Side-chain replacements in a minibinder against a GNAT family N-acetyltransferase

The target is a GNAT family N-acetyltransferase from Bacillales. The site consists mainly of strands rich in hydrophobic residues, with adjoining loops and part of a helix.

Target sequence: MSELLVLLFVYSFVTETENKLVGFIAAIGSKLKRNQHAVYLVLGVSEDYRGQGIATKLFNKLFVWAKDVGISRLGLMVIKGNTKAFNLYKKMGFVLKGEKIHSLKINEKFANEYYLYKLL

Starting binder, 63 residues: QIVEKPFYYLFKAPADDDDADIAAIILDMLRSLMKEKGGNATEVKDLLEKLAKDNGPADFKYQ

This is the structural model for those sequences.
Amino acid sequence: MSELLVLLFVYSFVTETENKLVGFIAAIGSKLKRNQHAVYLVLGVSEDYRGQGIATKLFNKLFVWAKDVGISRLGLMVIKGNTKAFNLYKKMGFVLKGEKIHSLKINEKFANEYYLYKLL
Amino acid sequence: QIVEKPFYYLFKAPADDDDADIAAIILDMLRSLMKEKGGNATEVKDLLEKLAKDNGPADFKYQ
């Protein structure tokens, strides 16, 4: 029997200042699964450039793209305790879905993660 | 200035893989690129293209 494979895609936006990458957002989704309406997001902003609205701009660009191509559900994950990121995601319309317990080990201590989602 | 790079990559993954696992890999790779302080939009494109080549064939439309 042939290996069962699925096709995944990545669509991304980046932010540059003076030819330096200072932020990114990427959507990861499937073209061959029943969850084609949903993507999972990853986002990062350089520490030196945080607090300048870069993440908000990246989210807004992604939201426009997602609506244009028929994506209706966005998901993301944030480490519990990253209060600034969590508050930003709530401001952008994300809602807490659940919590992973001890899903990470950072500096010899366990940490939990929140799963959030946004419907478009 | 936001640079729109519509990187459309096809990945072959086992049917039971979680999209979150792939997302974690991409996040780690992109974070590493930013920490190197020499990263740029071209390097993001090259990194995602390499990931797609290593995990499946794809033709890309790049703007």

All structures and changes in binding described here are predictions rather than measurements.

The first design makes the binder replacements P6->E in the strand and D19->E and L30->F in the first helix. The starting binder has no reliable placement, so the old contacts are unknown. Computed binding goes up greatly, and all three are kept. E6 hydrogen-bonds to target Y11 and touches F13, E19 meets target I28 and G29, and F30 lies against target V14 and F24. Removing proline may help the strand pair with the target, but its effect is not isolated.

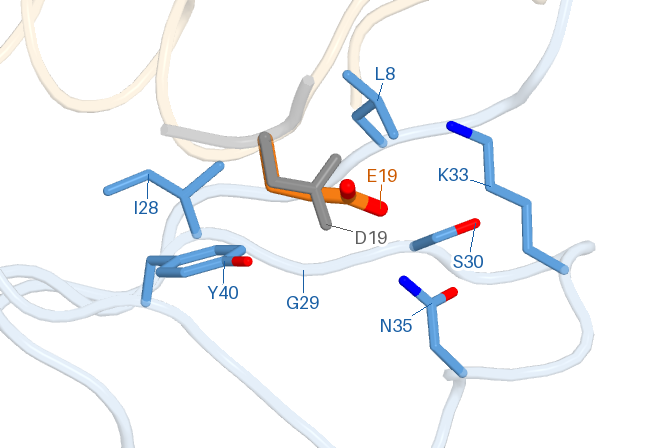
D19->E near target I28, G29 and S30, with the old side chain gray, the new one orange and target residues blue. Throughout, dashed lines are the polar contacts of just the one model drawn; the description keeps to bonds found in a majority of the models.

Next, A41->E alters a second-helix residue whose backbone hydrogen-bonds to target E16. The replacement is computed to be strongly unfavorable. The bond persists, so the likely cost is placing one negative charge near another.

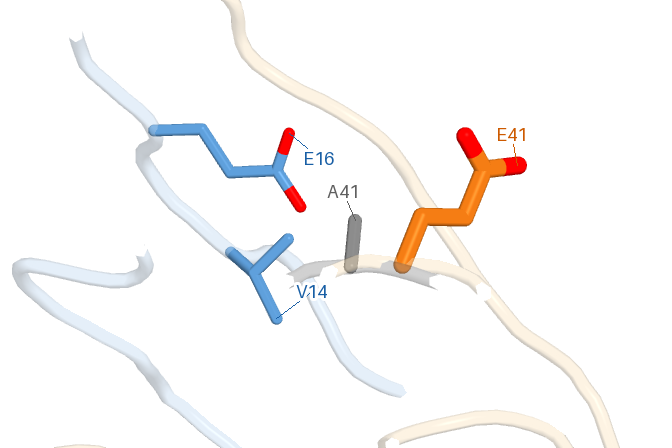
A41->E beside target V14 and E16.

E4->D, A13->M and L27->I come together. Binder E4 forms salt bridges with target K57 and K61, A13 pairs with the backbone of target V6 and touches L8, and L27 rests on target F24 and V42. Computed binding drops sharply. D4 keeps both bridges and M13 the alanine's contacts, but I27 only grazes target F24. Looser helix packing may contribute.

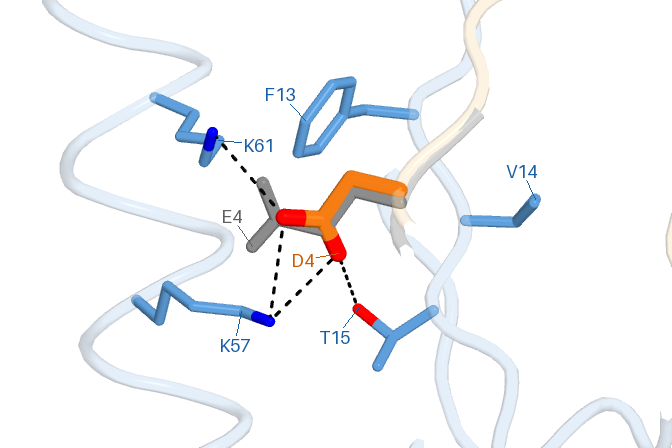
E4->D with target T15, K57 and K61.

Another design combines E6->Q, K12->R and A23->K. Beforehand, E6 contacts target Y11 and F13, K12 brushes target V6 and L7, and A23 sits against target I28 and Y40. Computed binding goes down. Q6 and K23 retain those partners and R12 reaches target L5, but binder E19 leaves target I28 and G29, perhaps because the long lysine shifts the helix.

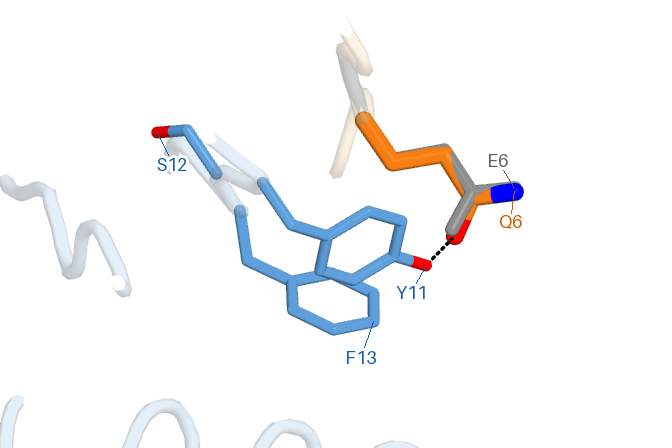
E6->Q with target Y11, S12 and F13.

A13->L, D18->F and I26->F each add hydrophobic bulk. A13 adjoins target V6 and L8, the loop residue D18 has no lasting partner, and I26 touches target V10 and I28. The set is computed to be highly unfavorable. The binder can no longer be placed reliably, possibly through crowding at position 13 or 26.

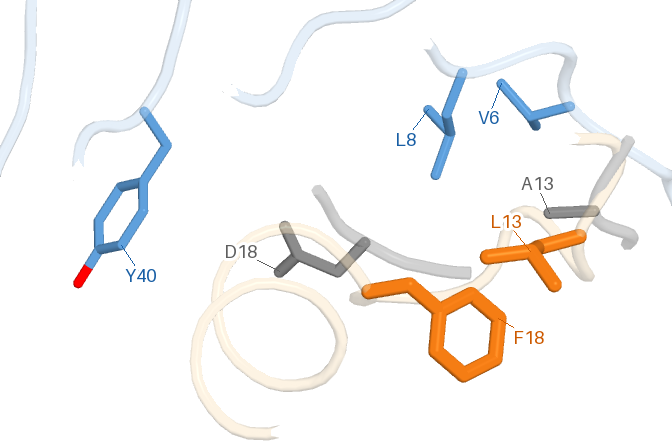
A13->L and D18->F with target V6, L8 and Y40.

Within the first helix, E19->D, I26->L and L33->E are tried together. E19 touches target I28 and G29, I26 touches target V10 and I28, and L33 skims target L21. Computed binding falls steeply. No dependable arrangement remains to inspect, though altered packing around target I28 or a charge beside target L21 could be responsible.

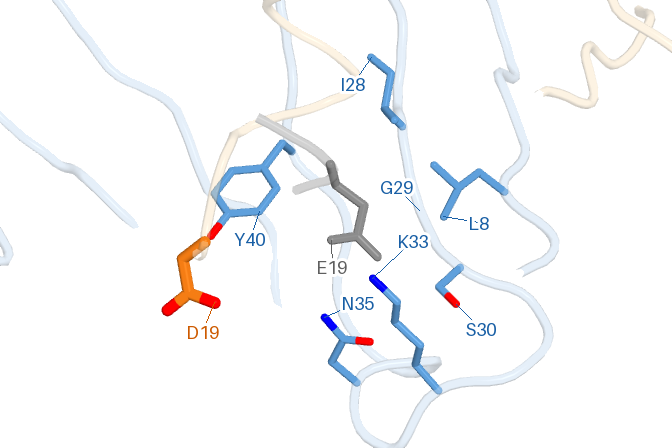
E19->D, overlaid on the earlier design's pose, near target I28, G29 and S30.

E4->I and N40->D replace the glutamate bridging target K57 and K61 and a loop asparagine touching target N19. The pair is computed to be unfavorable. I4 lies against target F13, T15 and K61, while D40 makes only glancing contacts, including one with target E16. Both the lost salt bridges and repulsion between acids are plausible costs.

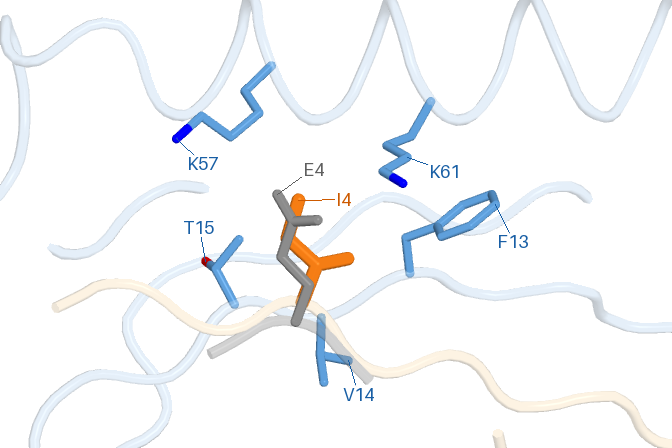
E4->I with target F13, T15, K57 and K61.

F11->L changes a strand residue that pairs with the backbone of target L8 and contacts L8, F9 and V10. Computed binding is essentially unchanged, and F11 stays. Leucine keeps all of these except target F9, suggesting that the ring is dispensable.

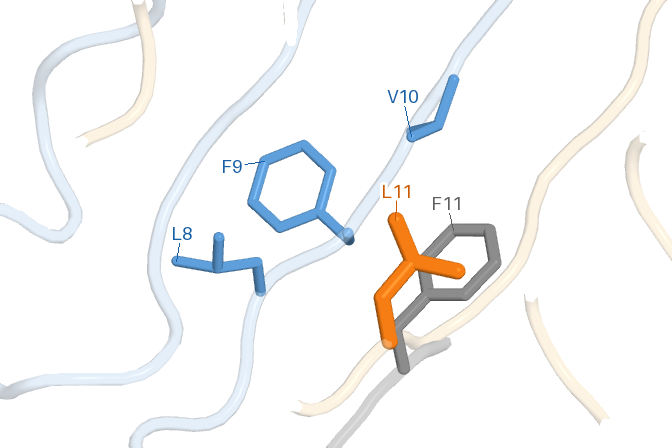
F11->L against target L8, F9 and V10.

F11->L then returns with Y8->V and N40->I. Y8 lies on target F9 and Y11, F11 on target L8 through V10, and N40 on target N19. Computed binding goes far down. The binder has no convincing placement. Since F11->L alone is neutral, the cause probably involves one or both of the other replacements.

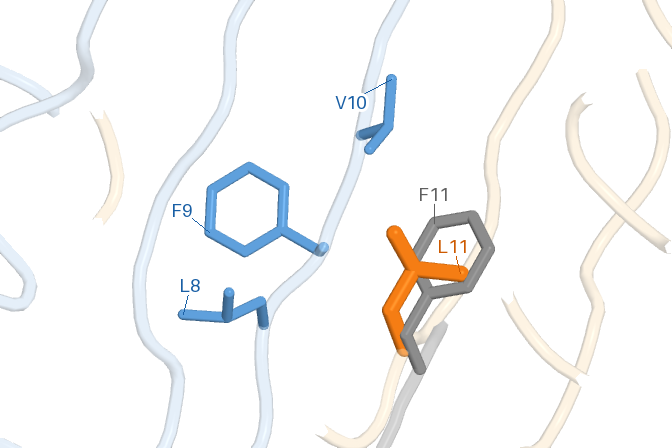
F11->L with target L8, F9 and V10.

By itself, Y8->Q removes the ring that rests on target F9 and Y11. This is computed to be unfavorable. Glutamine reaches only target Y11, and binder E19 loses its packing too, so the ring's broad surface appears useful.

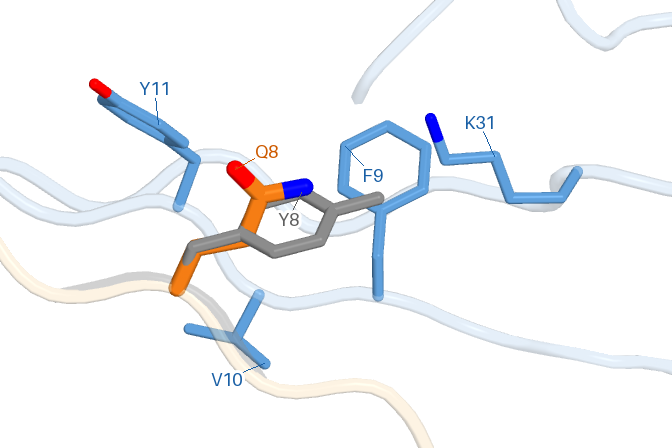
Y8->Q near target F9, Y11 and K31.

E36->K reverses the charge of a loop residue with no persistent target contact. Computed binding goes up, making this the best design so far. K36 has no steady partner either, and the contacts do not explain the gain.

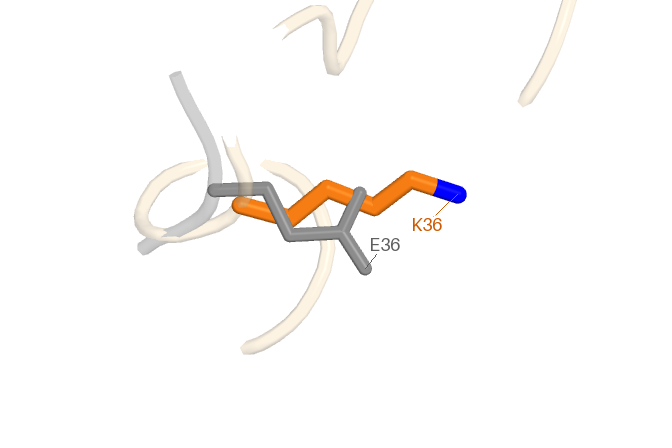
E36->K, with no target residue close enough to draw.

On that background come A13->V, M34->F and K37->P. A13 adjoins target V6 and L8, M34 nestles among target L21, V22, F24, G44, V45 and S46, and K37 has no regular partner. Computed binding declines steeply. V13 and F34 keep the old contacts, F34 adds target G23, and P37 stays free, while binder Y8 loses a hydrogen bond to target K31. Extra bulk or a stiffened loop could be at fault.

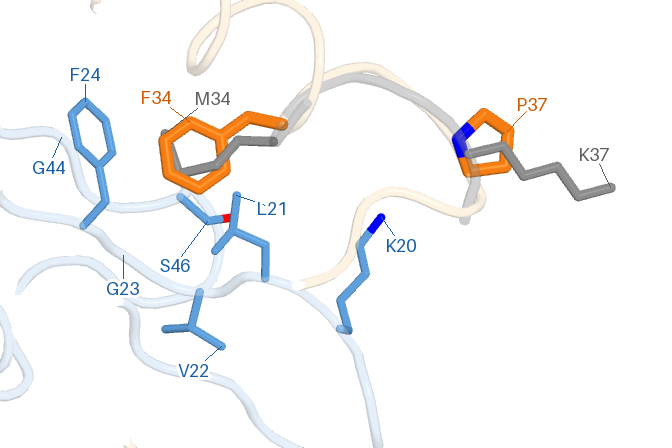
M34->F and K37->P near target L21, G23, F24 and G44.

A related design joins Q1->M to A13->V and M34->F. The backbone of Q1 hydrogen-bonds to target T17, and A13 and M34 sit as just described. It too is computed to be very unfavorable. M1 preserves the bond, which directs suspicion toward the two shared replacements.

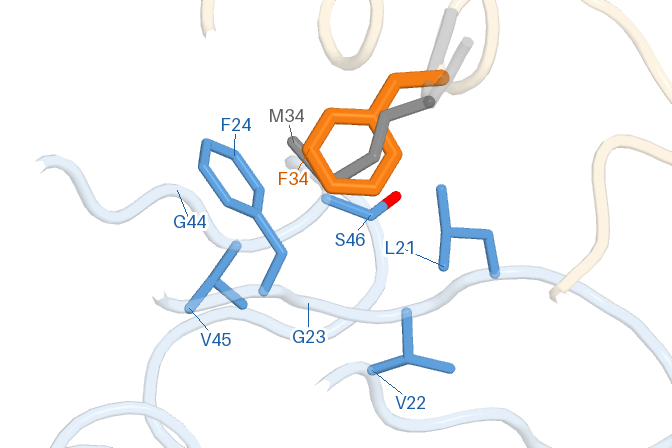
M34->F among target L21 through F24 and G44 through S46.

F30->E and L33->I alter the first helix, where F30 now rests on target F24 and A26 and L33 only skims target L21. The pair is computed to be favorable, and both are carried forward. E30 hydrogen-bonds to target S12 while still touching F24, and I33 settles against target L21. The new polar bond, the closer packing or both may account for the gain.

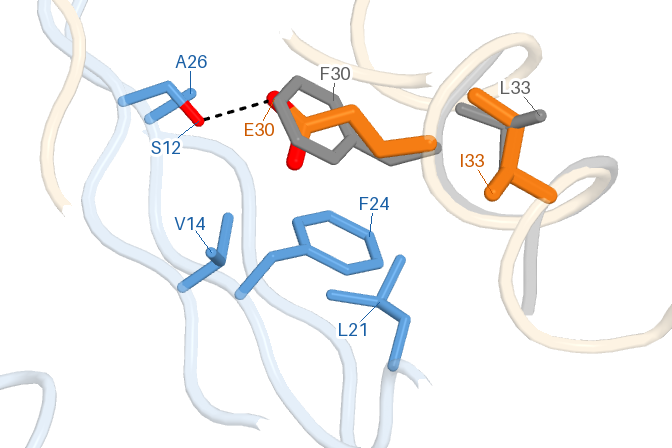
F30->E and L33->I with target S12, L21 and F24.

M34->F is then made alone, where methionine lies between the target segments around F24 and G44. Computed binding goes down sharply. The ring again adds target G23, but binder L27 loses target F24. A rigid ring probably pries the helix away where flexible methionine can adapt.

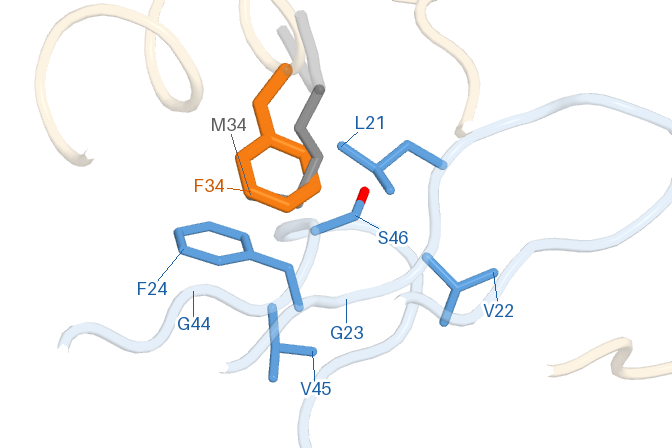
M34->F among target L21, G23, F24 and G44.

F7->Y, L27->Y and E30->Q are made together. F7 pairs with the backbone of target S12 and touches S12 and V14, L27 lies on target F24 and V42, and E30 bonds to target S12 and touches F24. Computed binding goes up, and all three are kept. Y7 retains the backbone pairing and target V14, Y27 extends its packing to target L43, and Q30 keeps the glutamate's contacts. Broader packing and one less charge on a hydrophobic surface may both help, though neither is isolated.

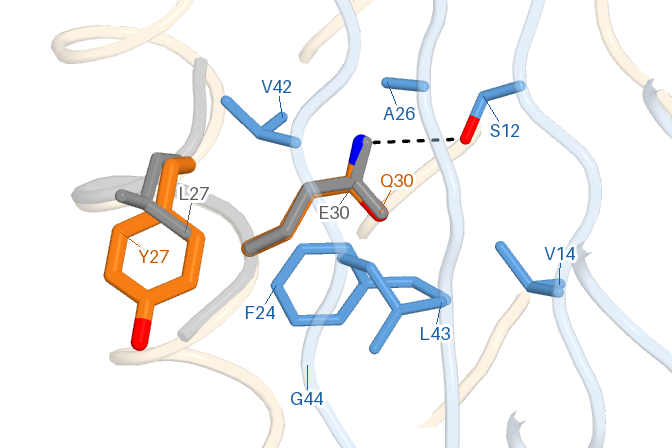
E30->Q and L27->Y with target S12, F24, V42 and L43.

This design is the best overall, with computed binding far above that of the start. It carries P6->E, F7->Y, D19->E, L27->Y, L30->Q, L33->I and E36->K.

Final binder: QIVEKEYYYLFKAPADDDEADIAAIIYDMQRSIMKKKGGNATEVKDLLEKLAKDNGPADFKYQ

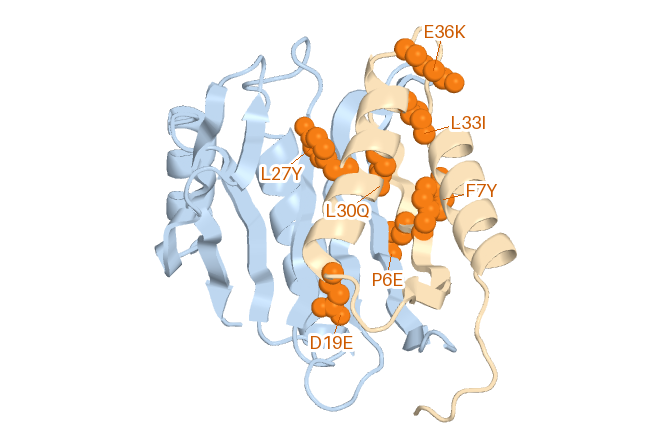
The whole final complex, with the target pale blue, the binder pale orange and side chains that differ from the start as orange spheres.

For this target, the predictions favor a binder strand that pairs backbone to backbone along target L4 to E16, together with a helix covering the hydrophobic face around target F24 and I28. In the strand, they favor glutamates at positions 4 and 6 near target K57 and K61, tyrosine at 8 over target F9 and Y11, and either phenylalanine or leucine at 11. Alanine looks safest at 13, although larger residues are tried there only alongside other replacements. In the helix, the favored combination has glutamate at 19, alanine at 23, isoleucines at 26 and 33, tyrosine at 27, a hydrogen-bonding partner for target S12 at 30, and flexible methionine at 34. Lysine is preferred to glutamate at loop position 36, for no evident reason. The predictions argue most clearly against phenylalanine at 34, glutamate at 41 beside target E16, and loss of the ring at 8.